# Side-chain substitutions in a nanobody against a DinB-like protein

A protein surface that mixes charged and nonpolar groups poses a chemical problem: a binder must cover the nonpolar patches without leaving nearby charges stripped of water and unpaired. The site considered here, on a bacterial DinB-like domain-containing protein, presented such a mixture across its helices and loops.

Target sequence: MPSKTRRGGQPMQERPQNHEVPDYEKPYVGAVPDGDLLAILEGQQADMLGLLDTLAEEQLEFRYAPGKWSIRQVIGHVADNERILAYRLLRFARGDATELPGYDENLLVAEGPFTSWTRAQAAADYSAVRQATLTLLRGLRPEDWQREGVANGLRHSVLLLACVIAGHEKHHLNILRERYLRE

Starting nanobody (VHH) sequence: EVQLVESGGRLVRTGGSLRLSCAASGFIFSIFYMGWFRQAPGKEREVVAAIFLVDGLSWHADFVKGRFTISRDNAKNTVYLQMNSLKPEDTAVYYCAAIDSERWYKPGRYNYWGQGTQVTVSS

Folding the sequences together gives this model.
């Protein structure tokens, strides 16, 4: 029986202090609204899947300018980033002090299968990644959120990684709406 | 192919205020961030503030927090830096810069630069 205290027994997650956030991640953290991070991630999943559901298959290939990713590639990148950050989060939450590398987003998108995916395949991959993240976060003890490690040469807490997962996705949702869909 | 033109730099007294402007023209619809950098004599160029052009979310360096504010006018393709409570250590050449990727925080990643505008703060 999960008690309300287990799910909601942790204090509402605070946000990292500005000095705790690497410069390159400050826009992502700043994009996260106030509130419970798990609820935010669930709501953003609904937003992304709702957006995807409104698009025709051929719209997924659209690029708003030369050299920019297609919509399909943006969504794939969001899922890739979440996988990598959740991997970092898992290790740091469990006290693994191994320094973890950065990644090359352009390489991963170029070598990814995204251009061959249907809408249904893209939605399935994204949803599976999100569900794995949510179950990982629900299992954290209160003290796990403050644990830290080094990723991409900079110190990251578990809390920071969770914020960046949410904020990085919000950043790309805004780009999709404003540049690709002109909403 | 993007051109950036700064204006507004001048001599001011300690405690004074200035507003810098940066007008962008050319192939601007691909630009994600615009920002202000500064370079004091004998120092490396450093980011002062940046703004995400899609939603207006901004960032300011700790050394200017509460004193400087970046803002934008997308209709004019212009960003501004409002500089208040100026100190002698704010004396520098201020550069406007633009980038078409998410790497806004590093000077070496910016694709487009203005020529700079001198700000001098006297005691």
């Amino acid at each position: 029986m999960p008690s309300k205290t287990r799910r909601g027994g942790q204090p509402m997650q605070e946000r990292p202090q500005n000095h705790e956030v690497p410069d390159y991640e400050k826009p992502y953290v700043g994009a996260v609204p106030d509130g419970d991070l798990l609820a935010i991630l669930e709501g953003q999943q609904a937003d992304m899947l709702g957006l995807l559901d409104t698009l025709a298959e051929e719209q997924l290939e659209f690029r708003y300018a030369p050299g920019k990713w297609s919509i399909r590639q943006v969504i794939g990148h969001v899922a890739d980033n979440e996988r990598i950050l959740a991997y970092r989060l898992l290790r740091f939450a469990r006290g693994d002090a191994t320094e973890l590398p950065g990644y090359d987003e352009n390489l991963l998108v170029a070598e990814g299968p995204f251009t061959s995916w249907t809408r249904a395949q893209a939605a399935a991959d994204y949803s599976a990644v999100r569900q794995a993240t949510l179950t990982l976060l629900r299992g954290l003890r209160p003290e796990d959120w403050q644990r830290e490690g080094v990723a991409n040469g900079l110190r990251h807490s578990v809390l920071l990684l969770a914020c960046v997962i949410a904020g990085h996705e919000k950043h790309h949702l805004n780009i999709l709406r404003e540049r690709y869909l002109r909403e | 192919e993007v051109q950036l033109v700064e204006s507004g730099g001048r001599l001011v007294r300690t405690g004074g205020s200035l507003r810098l402007s940066c007008a962008a023209s050319g192939f601007i619809f691909s630009i994600f961030y615009m920002g202000w950098f500064r370079q004091a004599p004998g120092k490396e160029r450093e980011v002062v503030a940046a703004i995400f052009l899609v939603d207006g979310l901004s960032w300011h360096a700790d050394f200017v927090k509460g004193r400087f504010t970046i803002s934008r006018d997308n209709a004019k393709n212009t960003v501004y830096l409002q500089m208040n409570s100026l100190k002698p250590e704010d004396t520098a050449v201020y550069y406007c810069a633009a980038i078409d990727s998410e790497r806004w925080y590093k000077p070496g990643r910016y694709n487009y630069w203005g020529q700079g505008t001198q700000v001098t703060v006297s005691s």

All structures and binding outcomes below were computed, not measured. Residues were numbered sequentially along each chain rather than by an antibody convention, and CDR1, CDR2 and CDR3 denote the nanobody's binding loops. Each design was made from, and compared with, the best design so far, called the parent.

## Design 1: Tyr105 to Val

Tyr105, in the binder's CDR3, rested against target Tyr24. The Val variant showed reduced predicted binding. It could not be placed reliably on the target, so its contacts were unknown, but a short, branched side chain may have been a poor substitute for an aromatic ring.

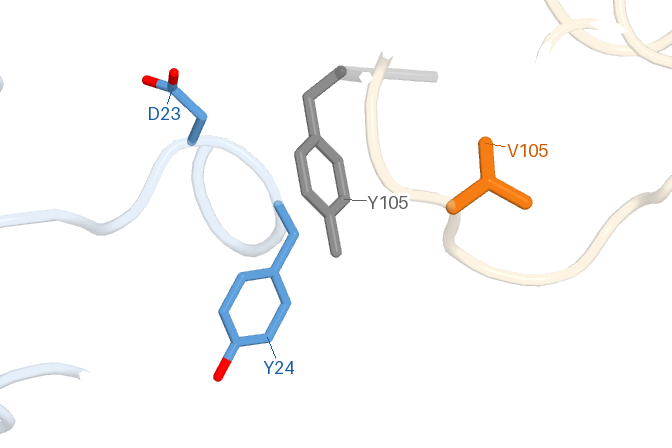
Tyr105 to Val, overlaid on the parent's pose, with the old side chain in gray, the new one in orange, and target Asp23 and Tyr24 in blue. In every panel, a dashed line is a polar contact in that particular model; the discussion ignores those that don't recur across predictions.

## Design 2: Tyr105 to Asn

The same tyrosine next gave way to Asn, exchanging the ring beside target Tyr24 for a small amide. Predicted affinity decreased. No dependable binding arrangement emerged, and the result suggested that polarity alone could not replace tyrosine.

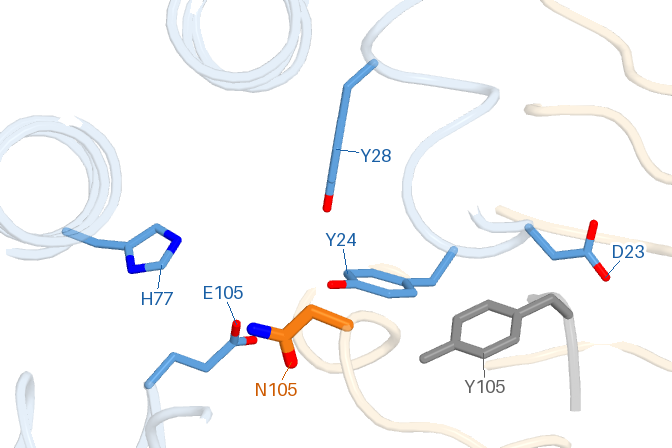
Tyr105 to Asn, overlaid on the parent's pose, with target Asp23, Tyr24, Tyr28, His77 and Glu105.

## Design 3: Phe29 to Met

Phe29 in CDR1 formed a backbone hydrogen bond with target Arg179. With Met in its place, the binder was predicted to be looser than the parent. Its position on the target was uncertain, and because Met offers the same backbone groups, the original contact did not explain the loss.

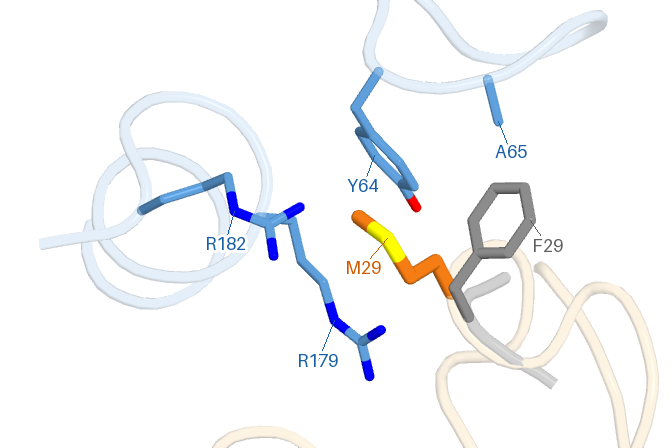
Phe29 to Met, with target Tyr64, Ala65, Arg179 and Arg182.

## Design 4: Trp104 to Asn

Trp104 in CDR3 lay against target Asp23 and Pro27. The Asn variant showed weaker computed binding. The model found no convincing fit, plausibly because a small amide could not cover the surface spanned by the indole.

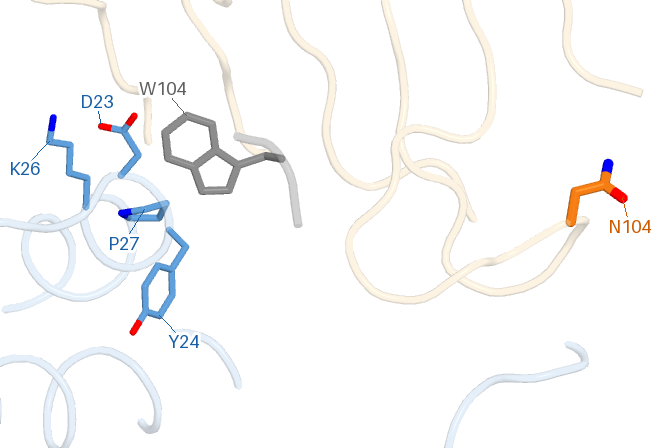
Trp104 to Asn, overlaid on the parent's pose, with target Asp23, Tyr24, Lys26 and Pro27.

## Design 5: Tyr105 to Gly

Mutating binder Tyr105 to Gly removed the entire side chain that had met target Tyr24. Modelled affinity fell, and the geometry of the complex was left unresolved. Glycine may also have loosened the loop, but the simplest explanation common to Val, Asn and Gly was the missing ring.

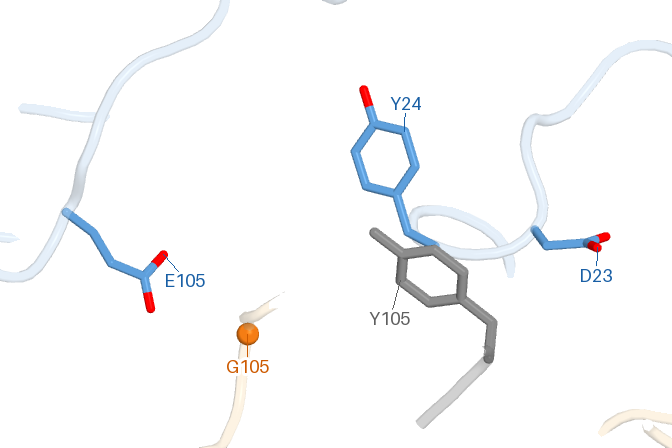
Tyr105 to Gly, overlaid on the parent's pose, with target Asp23, Tyr24 and Glu105.

## Design 6: Trp104 to Phe

Binder Trp104, which contacted target Asp23 and Pro27, was changed to the smaller aromatic Phe. This variant was expected to bind more loosely than the parent, which was still the starting design. It yielded no trustworthy contacts. Aromatic character alone appeared insufficient, pointing to the size or shape of the indole.

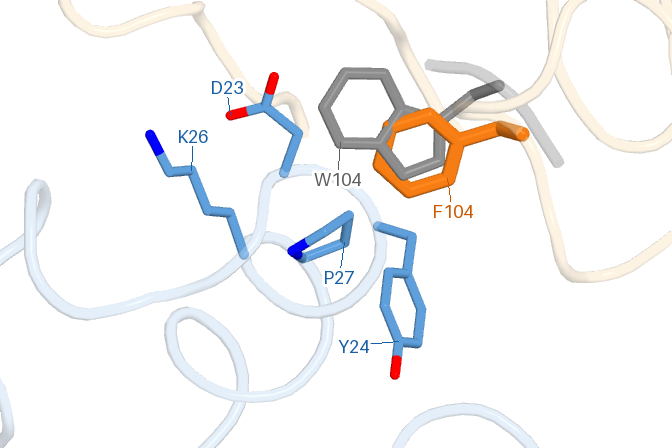
Trp104 to Phe, with target Asp23, Tyr24, Lys26 and Pro27.

## Design 7: Phe32 to Leu

Phe32 in CDR1 packed against target Ile175. The Leu variant showed improved predicted binding and became the parent. Leu32 only grazed target Tyr64, Lys68 and Arg179, so its own contacts did not account for the gain. The smaller side chain may have let its neighbors settle more comfortably.

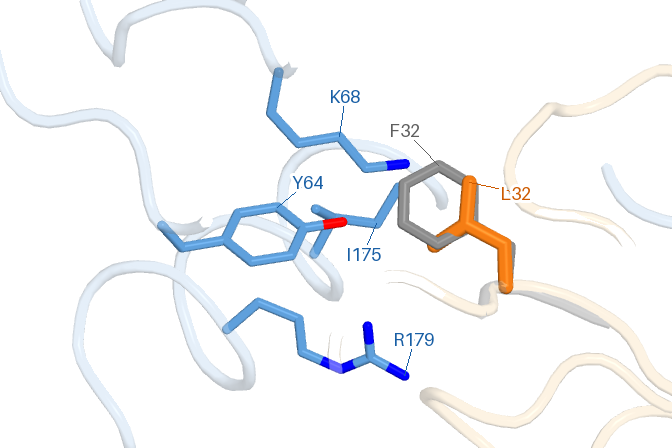
Phe32 to Leu, with target Tyr64, Lys68, Ile175 and Arg179.

## Design 8: Phe52 to Leu

The same exchange was made in CDR2, where Phe52 covered target His171 and Ile175. The Leu variant's computed affinity decreased. Leu52 still reached His171 but no longer Ile175, suggesting that the broader ring was needed to bridge these residues, about one helical turn apart.

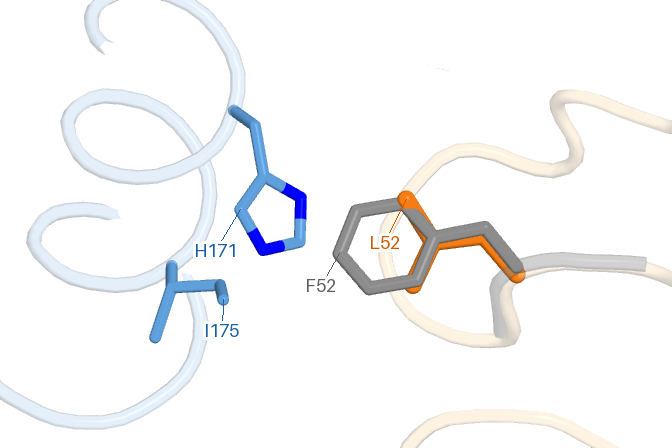
Phe52 to Leu, with target His171 and Ile175.

## Design 9: Arg109 to Glu

Arg109 in CDR3 had no persistent contact with the target, and mutation to Glu reversed its charge. The variant was predicted to bind more tightly than the parent, and Glu109 was carried forward with Leu32. It also lacked a stable target contact, although binder Phe27 gained packing against target Ala65. An indirect effect on loop shape or overall charge was possible, but the contacts established no cause.

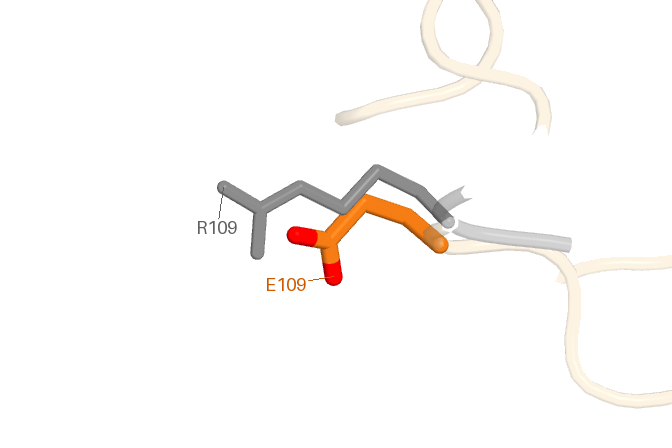
Arg109 to Glu, with no target residue near enough to be drawn.

## Design 10: Leu57 to Ile

In the parent, Leu57 of CDR2 touched target Ala31. The variant bearing its isomer, Ile, showed stronger modelled binding and became the parent. Ile57 contacted target Gly30 as well as Ala31. Elsewhere, binder Trp59 gained a hydrogen bond to target Asp23, while binder Tyr105 lost its packing against that aspartate. Branching nearer the backbone may have fitted this patch of small residues better than leucine's shape did.

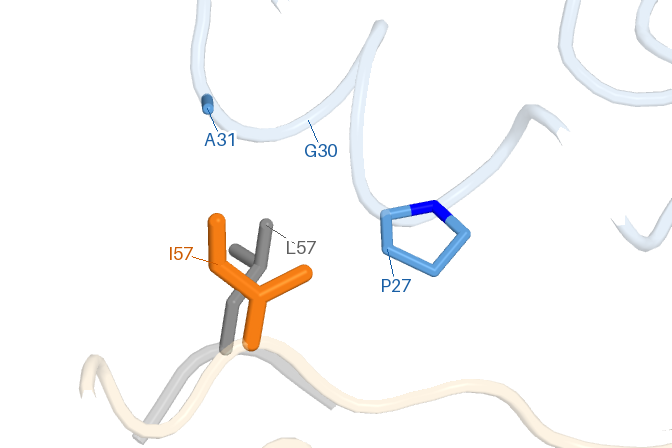
Leu57 to Ile, with target Pro27, Gly30 and Ala31.

## Design 11: Ile57 to Phe

Binder Ile57, lying against target Gly30 and Ala31, was then enlarged to Phe. Predicted affinity increased, and Phe57 joined Leu32 and Glu109 in the parent. The ring lay instead against target Lys26 and Pro27, while binder Trp59 lost its contact with Lys26. Proline's ring and lysine's methylene groups offer nonpolar surface, which probably suited a broad aromatic face.

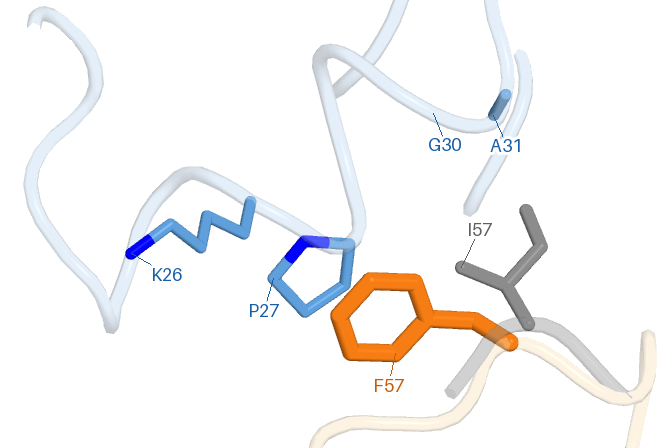
Ile57 to Phe, with target Lys26, Pro27, Gly30 and Ala31.

## Design 12: Phe29 to Tyr

Binder Phe29 now touched target Arg182 in addition to its backbone hydrogen bond with target Arg179. Mutation to Tyr added a hydroxyl group. The variant was predicted to be about on par with the parent and was not adopted. The backbone bond persisted while the Arg182 contact disappeared, suggesting that this packing contributed little.

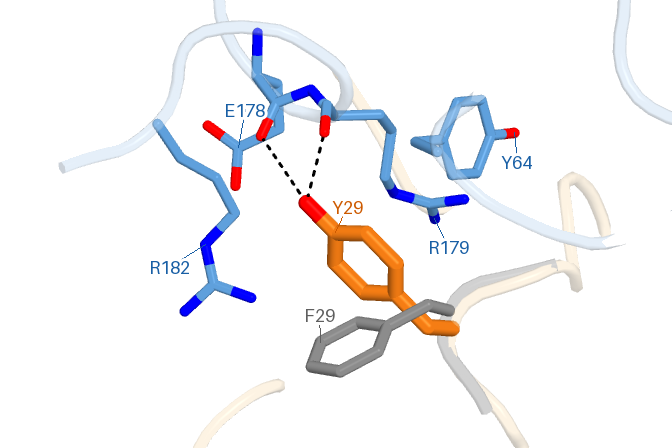
Phe29 to Tyr, with target Tyr64, Glu178, Arg179 and Arg182.

## Design 13: Trp104 to Phe

This mutation was repeated in the current parent, where binder Trp104 still lay against target Asp23 and Pro27. The Phe variant again showed reduced predicted binding. This time its contacts could be read: Phe104 kept Pro27 but lost Asp23, supporting the inference that the larger indole was needed to span them.

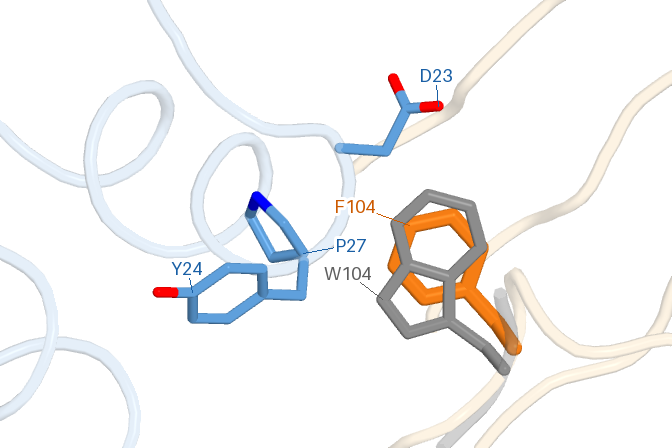
Trp104 to Phe, with target Asp23, Tyr24 and Pro27.

## Design 14: Ile31 to Asp

Ile31 in CDR1 made a backbone hydrogen bond to target Arg179, and mutation to Asp replaced its hydrocarbon side chain with a charged one. Predicted affinity decreased sharply.

Asp31 packed against target Tyr64 and formed a salt bridge with target Lys68, but the Arg179 bond was lost, as was the contact between binder Phe27 and target Ala65. Elsewhere, binder Glu102 gained a hydrogen bond to target His172, and binder Arg103 a salt bridge with target Glu105. These polar gains probably failed to repay the cost of desolvating a carboxylate and disturbing CDR1.

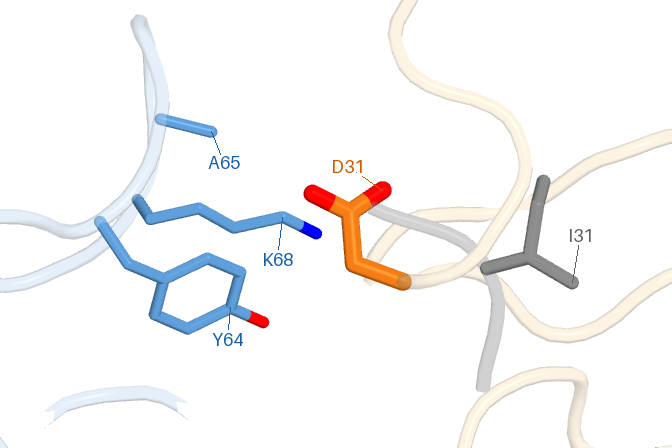
Ile31 to Asp, with target Tyr64, Ala65 and Lys68.

## Design 15: Phe29 to Glu

Binder Phe29, with its backbone bond to target Arg179 and its packing against target Arg182, was changed to Glu. Computed binding was roughly level with that of the parent, which was retained. Glu29 kept the backbone bond, lost the packing and formed no salt bridge with either arginine. As with Tyr, the backbone seemed to matter more than the side chain in this parent, although the loss with Met in the starting design remained unexplained.

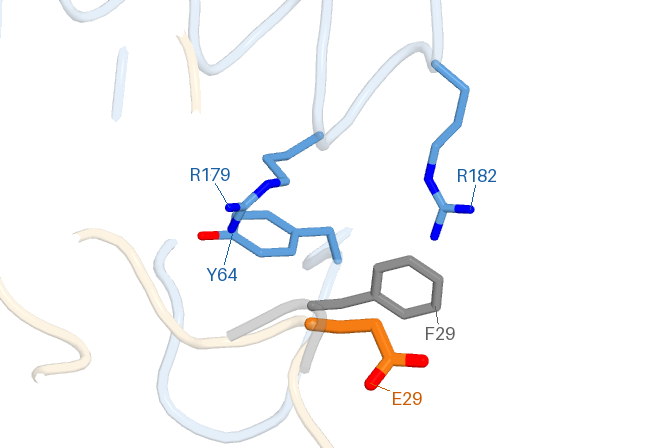
Phe29 to Glu, with target Tyr64, Arg179 and Arg182.

## Phe32 to Leu, Leu57 to Phe and Arg109 to Glu together

Design 11, which combined these mutations, was the best of the series. It was predicted to bind far better than the starting design, and its interface was modelled with confidence.

Final sequence: EVQLVESGGRLVRTGGSLRLSCAASGFIFSILYMGWFRQAPGKEREVVAAIFLVDGFSWHADFVKGRFTISRDNAKNTVYLQMNSLKPEDTAVYYCAAIDSERWYKPGEYNYWGQGTQVTVSS

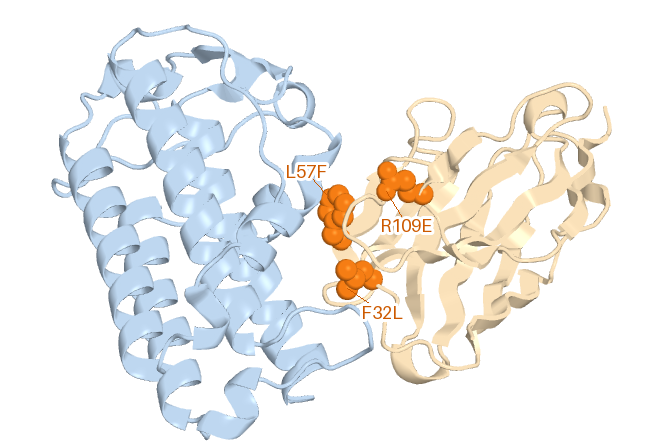
The final complex, with the target in pale blue, the binder in pale orange, and the side chains changed from the start (Leu32, Phe57 and Glu109) as orange spheres.

## What this target wants from a binder

The predictions favored aromatic side chains against the target's helices: binder Trp104 on Asp23 and Pro27, binder Tyr105 on Tyr24, binder Phe52 on His171 and Ile175, and binder Phe57 on Lys26 and Pro27. Backbone hydrogen bonds tied binder Phe29 and Ile31 to target Arg179, and binder Ser30 and Asp100 to target Lys68. Binder Val54 also packed around target Ile175, and binder Glu102 hydrogen-bonded to target His171, although neither position was varied.

Larger was not always better, since the predictions preferred Leu to Phe at binder position 32. They also preferred Glu to Arg at 109, outside the steady interface, and tolerated Tyr or Glu at 29, though not Met in the starting design. They disfavored shrinking the aromatic residues at 52, 104 and 105 and, most strongly, placing Asp at 31, even with the salt bridge it formed.